Client: The target is the universal stress protein, from bacteria; the chain shown may be one domain of it.
Target sequence: MYSKILVPLDGSTRAETILPHALSLATKYQAKLLLLQVVEPVVAMVTPYDMVPYVDNEAAERQLQEARSYLASKEGEVRGQGINVKTIVESGPVVTAILDVAEREKADLIAMASHGRTGLSRVFYGSVAAGILHKADRPLLLIRASD
Starting binder, a 94-residue minibinder: GKSPREIIDIVRDFFRDVAALYLSPEQQRAQEARFETFAESLLRFGLVSVVVEGNELAPEGSALSIWLRWLERRYGDDPRFRRLWRRLLRRLAQ

The predicted pose of the binder on its target:
Amino acid sequence: MYSKILVPLDGSTRAETILPHALSLATKYQAKLLLLQVVEPVVAMVTPYDMVPYVDNEAAERQLQEARSYLASKEGEVRGQGINVKTIVESGPVVTAILDVAEREKADLIAMASHGRTGLSRVFYGSVAAGILHKADRPLLLIRASD
Amino acid sequence: GKSPREIIDIVRDFFRDVAALYLSPEQQRAQEARFETFAESLLRFGLVSVVVEGNELAPEGSALSIWLRWLERRYGDDPRFRRLWRRLLRRLAQ
């Protein structure tokens, strides 16, 4: 049923709650996992009179390097279980990047955790999950993250 | 659709015209130089995407679209800005 499963992660243990589910599906269907982290650099105005903001390039580069290191660690864990895996780091808007990678890599499932804010258990996990749901043109597995 | 550099070129033209409405020539040159630094970062980190839906900029969260919406909120009551804004959206939608 599934041959390539895109698994967006963000370095948090809550997002990682998708991994046992993705691994189970990958084992059952002999599917490849695509582990993706999207980095969104911070953009800020310096003064109220500035018309143009800036991007903190040094912080953005650190975020990218941290994402690469994080996914390399997860890649090792997944390969240790005998699962075919590829890691992908992108920068840009999260929903757009996830959908673009899914199309580019020909993923046939997007599997991710949805996580409610602390103390608001009925609230849908972030705008990312909602954005994916509204725009996805392929199967989506969305789990509610465990606290 | 448009390449990130094509999008930046369209936005540069728009920003130049907006700056001319509100800034002295010296201030305008300074802010245009800041725009070039900002544009380099947007290109480097893939923050250039924008989506036009009808006559509006979609609420997509790229750094470029966030900044453009900030300009609209700040200057959008000025009819002169509104003419420039409509031209921007037309060019982005082409």
């Amino acid at each position: 049923m599934y041959s390539k499963i895109l698994v967006p992660l963000d370095g948090s243990t809550r997002a990682e709650t998708i991994l046992p589910h993705a691994l189970s599906l990958a084992t059952k269907y002999q599917a490849k996992l695509l582990l993706l982290q999207v980095v969104e650099p911070v953009v800020a105005m310096v003064t109220p009179y500035d018309m143009v903001p800036y991007v903190d390039n040094e912080a953005a580069e650190r975020q990218l390097q941290e994402a690469r290191s994080y996914l390399a660690s997860k890649e090792g864990e997944v390969r240790g279980q005998g699962i075919n895996v590829k890691t992908i780091v992108e920068s840009g808007p999260v929903v757009t990047a996830i959908l673009d990678v899914a199309e580019r890599e020909k993923a046939d499932l997007i599997a991710m955790a949805s996580h409610g804010r602390t103390g608001l258990s009925r609230v849908f996990y972030g705008s990312v999950a909602a954005g994916i749901l509204h725009k996805a043109d392929r199967p989506l597995l969305l789990i509610r993250a465990s606290d | 659709g448009k390449s990130p550099r094509e999008i930046i070129d369209i936005v540069r033209d728009f920003f130049r015209d907006v700056a001319a409405l509100y800034l002295s020539p010296e201030q305008q040159r300074a802010q245009e130089a800041r725009f070039e630094t900002f544009a380099e970062s947007l290109l480097r980190f893939g923050l250039v995407s924008v989506v036009v839906e009808g006559n509006e900029l979609a609420p997509e969260g790229s750094a470029l679209s966030i900044w453009l919406r900030w300009l609209e909120r700040r200057y959008g009551d000025d009819p002169r800005f509104r003419r420039l804004w409509r031209r921007l959206l037309r060019r982005l939608a082409q």
Everything said here about structure or binding is a computed estimate that only experiments could confirm. The first round makes Leu47Tyr + Gly61Ala in the binder. What do the old residues do, and what follows?

Consultant: Both sit in binder loops. Leu47, just after helix 2, rests against the target's Pro41, while Gly61 only grazes the target's Glu40 and Pro93. With both changes, the modelled interaction gets weaker, so the parent stays. Yet Tyr47 reaches Pro41, Val55 and Ser91, and Ala61 now rests on Pro93. The contacts grow, so they don't explain the loss, and the pair can't be split.

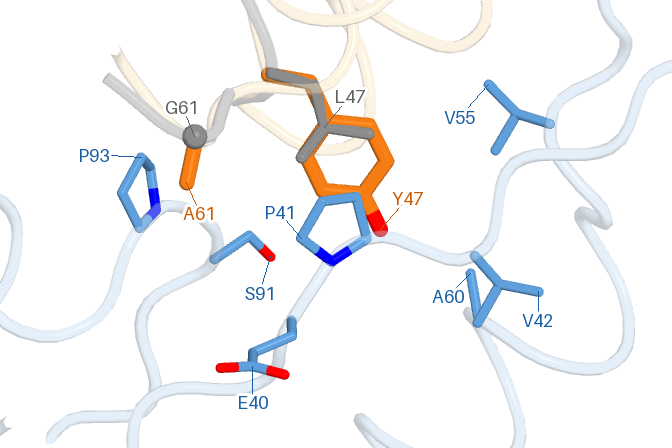
Close-up of Leu47Tyr + Gly61Ala, with the old side chains gray, the new ones orange and the target's residues, including Pro41, Val55, Ser91 and Pro93, blue. The close-ups each come from a single predicted structure, whose polar contacts are dashed; the text counts only contacts that most of the models share.

Client: Next, on the same parent, is Phe45Gln + Trp67Leu. What is at stake?

Consultant: A good deal of contact. Phe45, on helix 2, lies among the target's Pro41, Val55, Asn57, Ala60, Glu61 and Leu64, and its backbone hydrogen-bonds to Ser91. Trp67, on helix 3, touches Val52 and Pro53, and its side chain hydrogen-bonds to the backbone of Met51. The predicted binding becomes far weaker, and the parent is kept. The model no longer places the binder reliably, so there are no new contacts to read. Polar glutamine is probably a poor stand-in for phenylalanine in a largely greasy setting, but this round can't say which change does the harm.

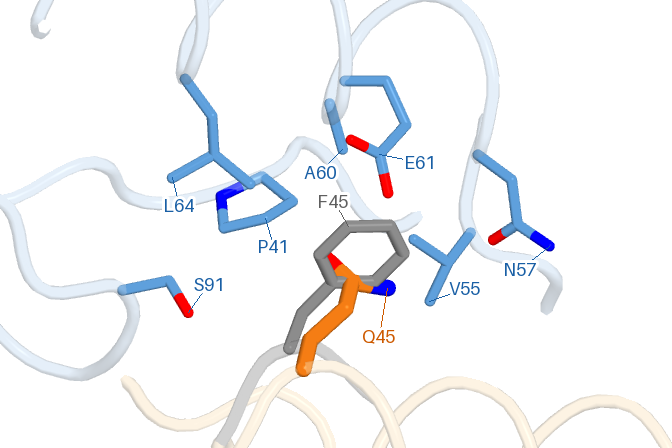
Close-up of Phe45Gln, laid onto the earlier design's pose, with the target's Pro41, Val55, Asn57, Ala60, Glu61, Leu64 and Ser91.

Client: What about Glu60Gln + Leu71Tyr?

Consultant: Glu60 is a loop residue that hydrogen-bonds to the target's Thr96. Leu71, on helix 3, is only marginally in touch with the target's Met51. Together the changes weaken the modelled interaction, and the parent doesn't move. Tyr71 does gain contact with Met51 and a hydrogen bond to its backbone. Against that, Gln60 has only slight contact with Thr96 and Lys135, and the binder's Trp70 comes away from Met51. The likely reading is that the gain at 71 doesn't cover the losses elsewhere.

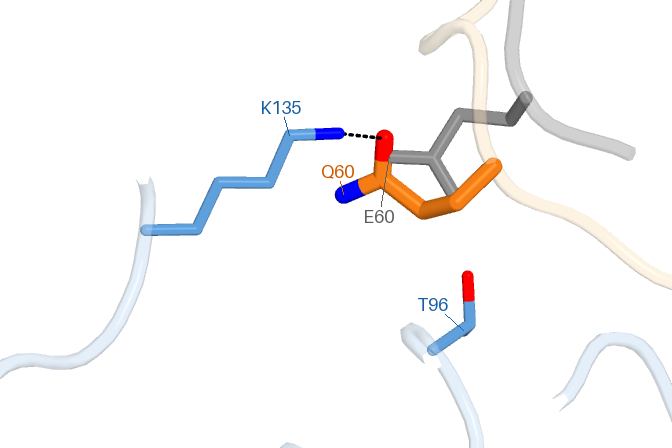
Close-up of Glu60Gln beside the target's Thr96 and Lys135.

Client: Now a single change, Gln31Arg. What does Gln31 hold on to?

Consultant: From helix 2, its side chain hydrogen-bonds to the backbone of the target's Met51 and Val52. Putting arginine there leaves the predicted strength about the same, and the parent remains. Arg31 bonds instead to the backbone of Tyr49 and Asp50, a little earlier in the same target loop. One set of polar contacts seems to be traded for another of similar worth.

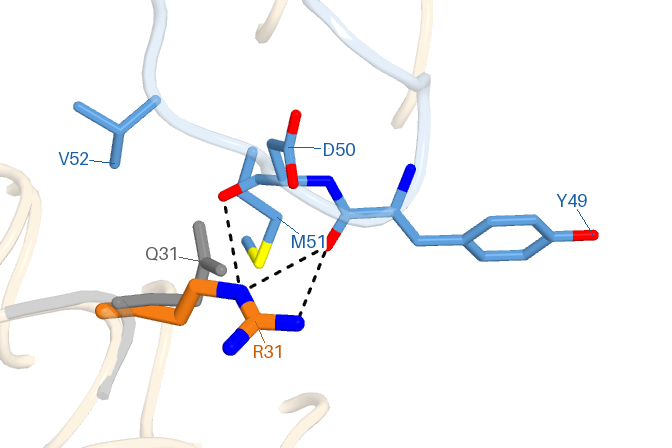
Close-up of Gln31Arg with the target's Tyr49, Asp50, Met51 and Val52.

Client: Trp67Asp comes next, alone. How does the parent take it?

Consultant: The tryptophan is still the one that touches the target's Val52 and Pro53 and bonds to the backbone of Met51. With aspartate, the modelled interaction gets far weaker, so the change is dropped. No dependable placement survives to show new contacts. A small, charged side chain probably can't replace a large aromatic one against valine and proline.

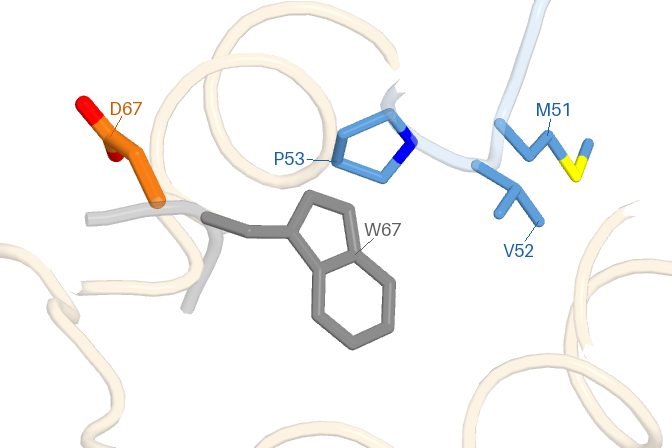
Close-up of Trp67Asp with the target's Met51, Val52 and Pro53.

Client: The following round returns to position 31 with Gln31Leu + Phe35Leu. What does Phe35 add?

Consultant: Very little: it sits on helix 2 and only brushes the target's Val52. Gln31 still has its hydrogen bonds to the backbone of Met51 and Val52. The pair makes for weaker predicted binding, and the parent stands. Leu31 touches Met51 but has lost both bonds, Leu35 brushes Val52 just as before, and the binder's Trp70 loses Met51. Leucine's side chain can't hydrogen-bond, which may be the cost here, though the two changes weren't separated.

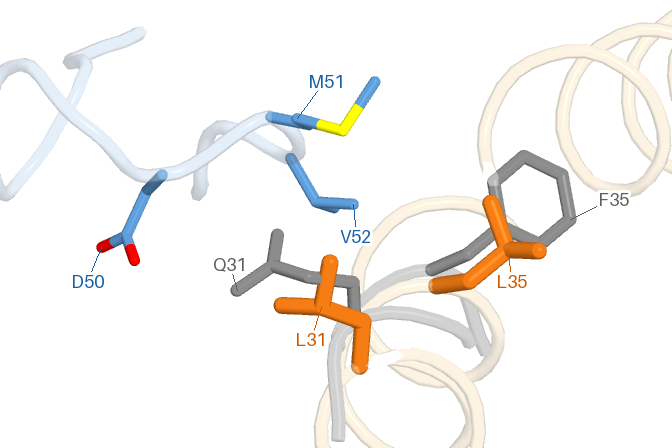
Close-up of Gln31Leu + Phe35Leu with the target's Asp50, Met51 and Val52.

Client: And Phe38Leu + Glu60Lys?

Consultant: Phe38 is on helix 2, against the target's Val43, Val52, Pro53 and Val55. Glu60 has its hydrogen bond to Thr96. The modelled interaction weakens greatly, and the parent is unchanged. Once more the binder has no trustworthy position in the model. Leucine is smaller than phenylalanine and lysine reverses glutamate's charge; either could matter, and nothing here tells them apart.

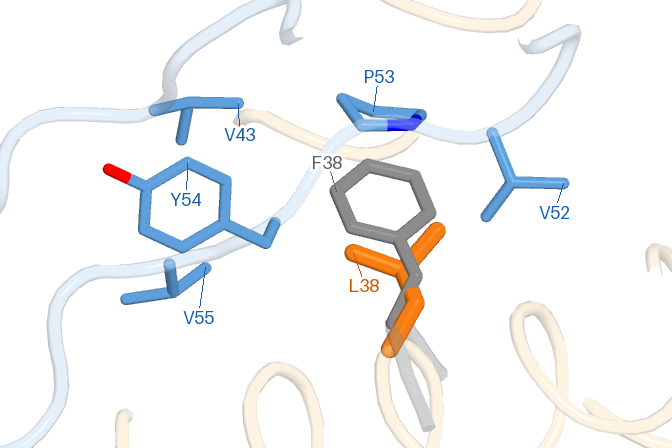
Close-up of Phe38Leu with the target's Val43, Val52, Pro53, Tyr54 and Val55.

Client: What happens with Ala19Ser + Phe35Tyr?

Consultant: Ala19, on helix 1, comes only fleetingly near the target's Met51, and Phe35 is similarly marginal at Val52. The prediction hardly shifts, so the parent is retained. Ser19 and Tyr35 have the same faint contacts as their predecessors. Side chains at the rim of the interface probably have little to gain or lose from an added hydroxyl.

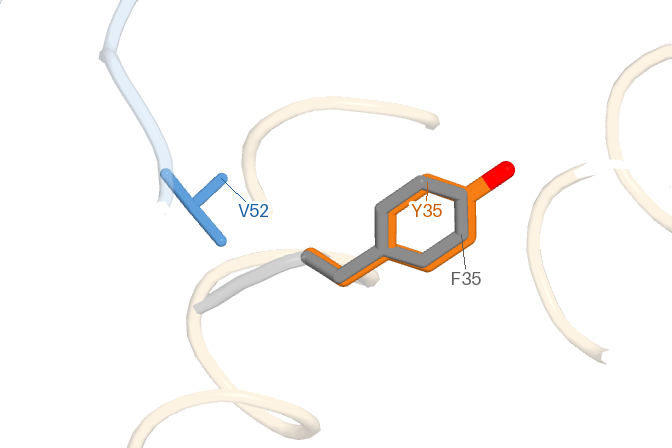
Close-up of Phe35Tyr beside the target's Val52.

Client: The next round is Phe45Trp + Trp67Leu, so position 45 gets a different aromatic residue while 67 loses one. What does the model say?

Consultant: The old residues are the ones described earlier: Phe45 between Pro41 and the target's helix residues, Trp67 at Met51, Val52 and Pro53. This time the modelled interaction gets stronger, and the double change becomes the new parent. Trp45 touches Pro41, Ala60, Glu61 and Ser91, its side chain hydrogen-bonds to Asn57, and its backbone bonds to both Ser91 and Gly92. Leu67 keeps only Pro53. Nearby, the binder's Ile66 gains Val43 and Met45, while Gln31 and Arg34 each lose a bond to the backbone of Val52. Tryptophan is large and can also hydrogen-bond, which may suit this mixed site, but the credit belongs to the pair.

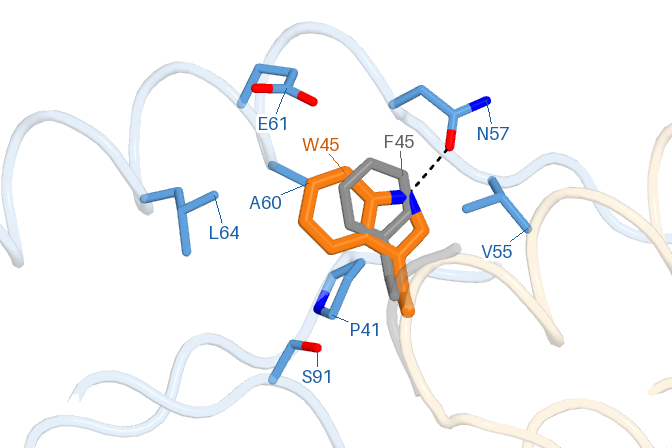
Close-up of Phe45Trp with the target's Pro41, Val55, Asn57, Ala60, Glu61, Leu64 and Ser91.

Client: On that new parent, what does Leu47Ala do?

Consultant: Leu47 now touches the target's Pro41 and Gly92. Cut back to alanine, it gives a weaker predicted interaction, and the parent holds. Ala47 still meets Pro41 but not Gly92. The salt bridge from the binder's Arg44 to Glu61 disappears, as does Trp45's backbone bond to Gly92, though Arg34 regains its bond to the backbone of Val52. The smaller side chain probably leaves this spot underfilled.

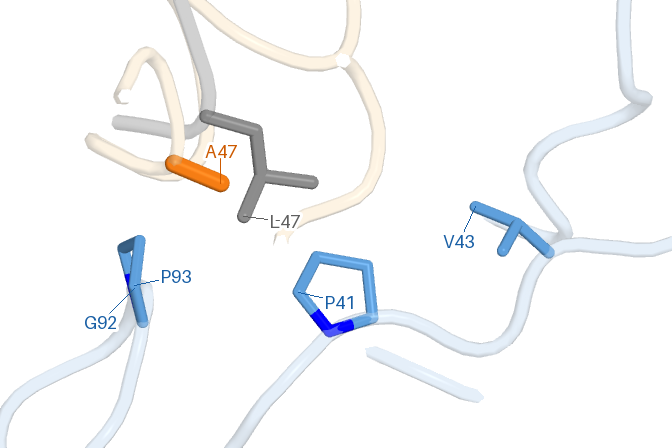
Close-up of Leu47Ala with the target's Pro41, Val43, Gly92 and Pro93.

Client: And going the other way in size, Leu47Phe?

Consultant: The same leucine contacts, Pro41 and Gly92, are in play. Phenylalanine makes the modelled interaction far weaker, so it isn't carried forward. Phe47 itself touches more of the target: Val39, Pro41, Ala60, Leu64 and Ser91. But Trp45 loses Pro41 and its backbone bond to Gly92, and the Arg44 salt bridge goes too. The added bulk may be crowding Trp45.

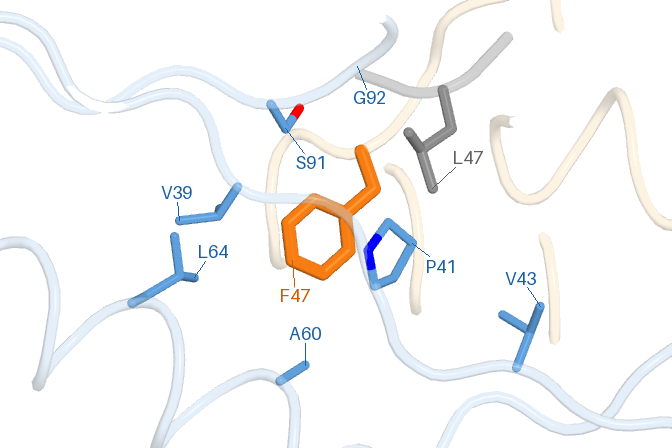
Close-up of Leu47Phe with the target's Val39, Pro41, Val43, Ala60, Leu64, Ser91 and Gly92.

Client: Does Leu47Phe + Trp70Met turn out differently?

Consultant: Trp70, on helix 3, lies against the target's Met45 and Met51. The predicted interaction is again much weaker than the parent's, which stays in place. Met70 keeps both methionine contacts, while Phe47 meets Pro41, Ala60 and Ser91. Trp45 again gives up Pro41 and its bond to Gly92, and Arg44 its salt bridge. So the trouble seen with Phe47 alone seems to persist, and the effect of Met70 by itself stays unknown.

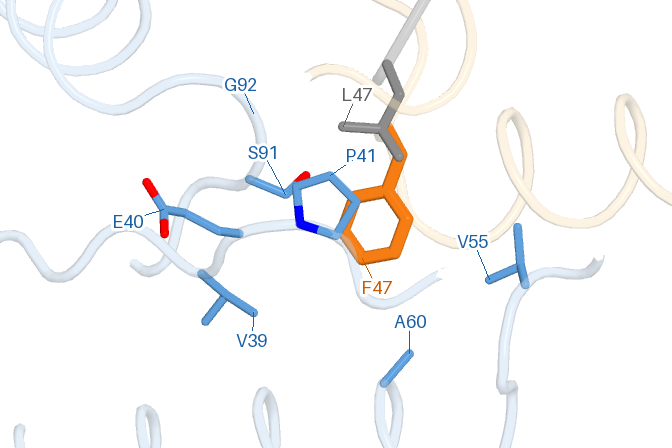
Close-up of Leu47Phe in the round that also carries Trp70Met, with the target's Val39, Glu40, Pro41, Val55, Ala60, Ser91 and Gly92.

Client: What about Ala30Glu + Leu71Gln?

Consultant: Ala30, on helix 2, has no lasting contact with the target. Leu71 touches Met51 in this parent. The two changes strengthen the modelled interaction and become the new parent. Glu30 still has no steady contact, whereas Gln71 hydrogen-bonds to the backbone of Met51, and the binder's Leu67 picks up Val52. A side chain able to bond with exposed backbone is a plausible reason, but the contribution of Glu30 isn't isolated.

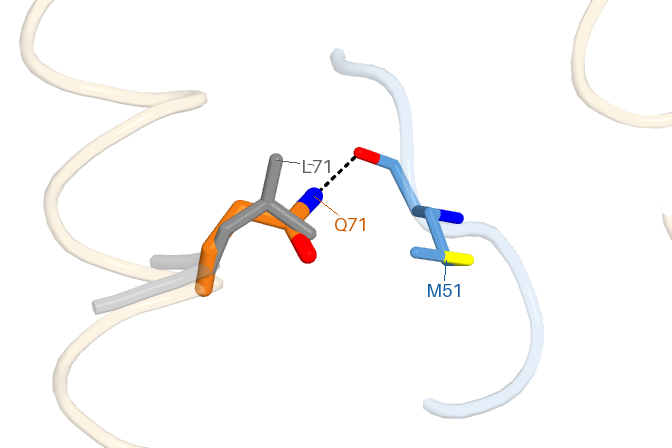
Close-up of Leu71Gln beside the target's Met51.

Client: Then Trp45Phe, on its own. What does the tryptophan stand to lose?

Consultant: It touches the target's Pro41, Ala60, Glu61, Leu64 and Ser91, its side chain bonds to Asn57, and its backbone bonds to Ser91 and Gly92. With phenylalanine back, the predicted binding is weaker, and the parent keeps its tryptophan. Phe45 still meets Asn57, Ala60, Glu61 and Leu64 and keeps the backbone bond to Ser91. Gone are Pro41, the side-chain bond to Asn57 and the bond to Gly92. Phenylalanine's side chain lacks a hydrogen-bonding group, which probably accounts for part of the drop.

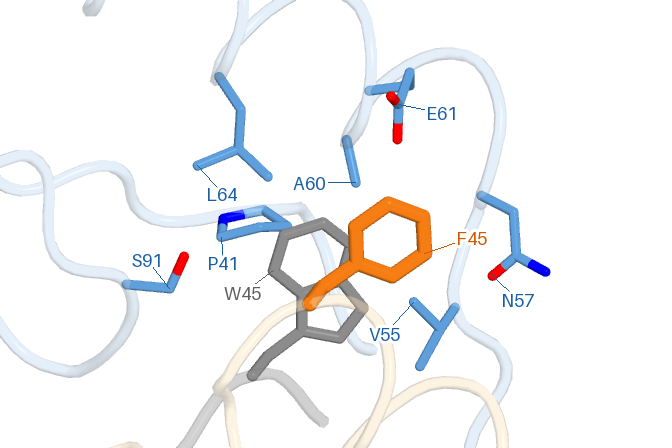
Close-up of Trp45Phe with the target's Pro41, Val55, Asn57, Ala60, Glu61, Leu64 and Ser91.

Client: How does Phe38Tyr + Leu67Asp fare?

Consultant: Phe38 touches the target's Val52, Pro53 and Val55, and Leu67 shares the first two. The modelled interaction becomes far weaker, and the parent is left alone. No reliable arrangement remains to inspect. Aspartate at 67 is a likely culprit, since a charge suits valine and proline poorly and it also did badly alone in the earlier background. Tyr38 can't be judged from this.

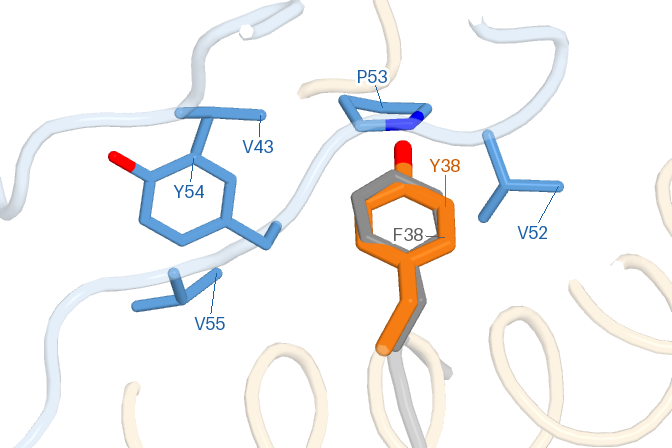
Close-up of Phe38Tyr with the target's Val43, Val52, Pro53, Tyr54 and Val55.

Client: And Gly46Asn?

Consultant: Gly46, in the loop beside Trp45, merely skims the target's Ser91, Gly92 and Pro93. Asparagine gives a stronger modelled interaction and enters the parent. Its side chain hydrogen-bonds to the backbone of Ser91, something glycine, having no side chain, can't do. That bond is the likely source of the gain.

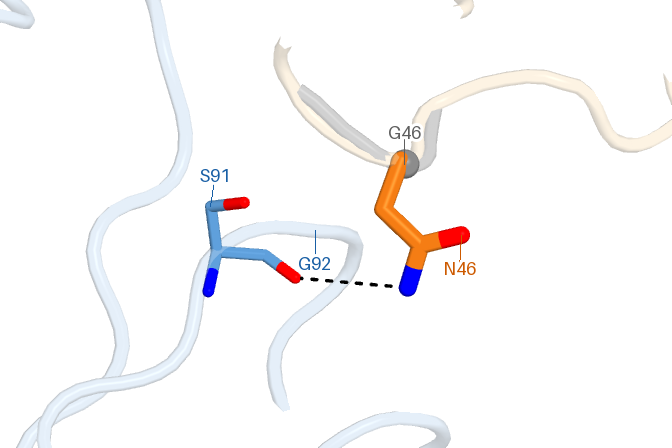
Close-up of Gly46Asn with the target's Ser91 and Gly92.

Client: Which design stands as the overall best?

Consultant: This last parent, carrying Ala30Glu, Phe45Trp, Gly46Asn, Trp67Leu and Leu71Gln. Its interaction is predicted to be far stronger than the starting binder's.
Best design: GKSPREIIDIVRDFFRDVAALYLSPEQQREQEARFETFAESLLRWNLVSVVVEGNELAPEGSALSILLRWQERRYGDDPRFRRLWRRLLRRLAQ

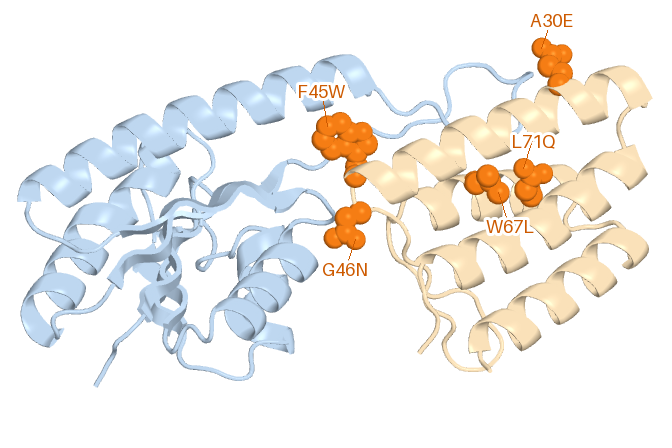
The whole complex, with the target pale blue, the binder pale orange and the side chains that differ from the start shown as orange spheres.

Client: So what does this target want from a binder?

Consultant: The predictions favor a greasy core with polar contacts placed around it. Binder position 45 matters most clearly: tryptophan beats phenylalanine there when tested alone, meeting Pro41, Ala60 and Glu61 while bonding to Asn57. Position 47 favors leucine; alanine is weaker, phenylalanine far weaker, and tyrosine also lost ground, though alongside another change.

Position 46 favors asparagine, for its bond to the backbone of Ser91. Around Met51, glutamine works at 31, where arginine does about as well. Glutamine at 71 belongs to a winning pair, so its own share is uncertain.

Position 67 faces Val52 and Pro53 and should avoid aspartate; leucine there is part of a successful pair. Phe38 is best left alone for now, since both replacements came in failing pairs. Arg34 and Arg44, which form salt bridges with Asp50 and Glu61 in the best design, were never varied, so keeping them is a cautious choice, not a tested one.

The general warning is that more contact isn't always better: Phe47 touches more of the target, yet disturbs its neighbors and weakens the predicted interaction.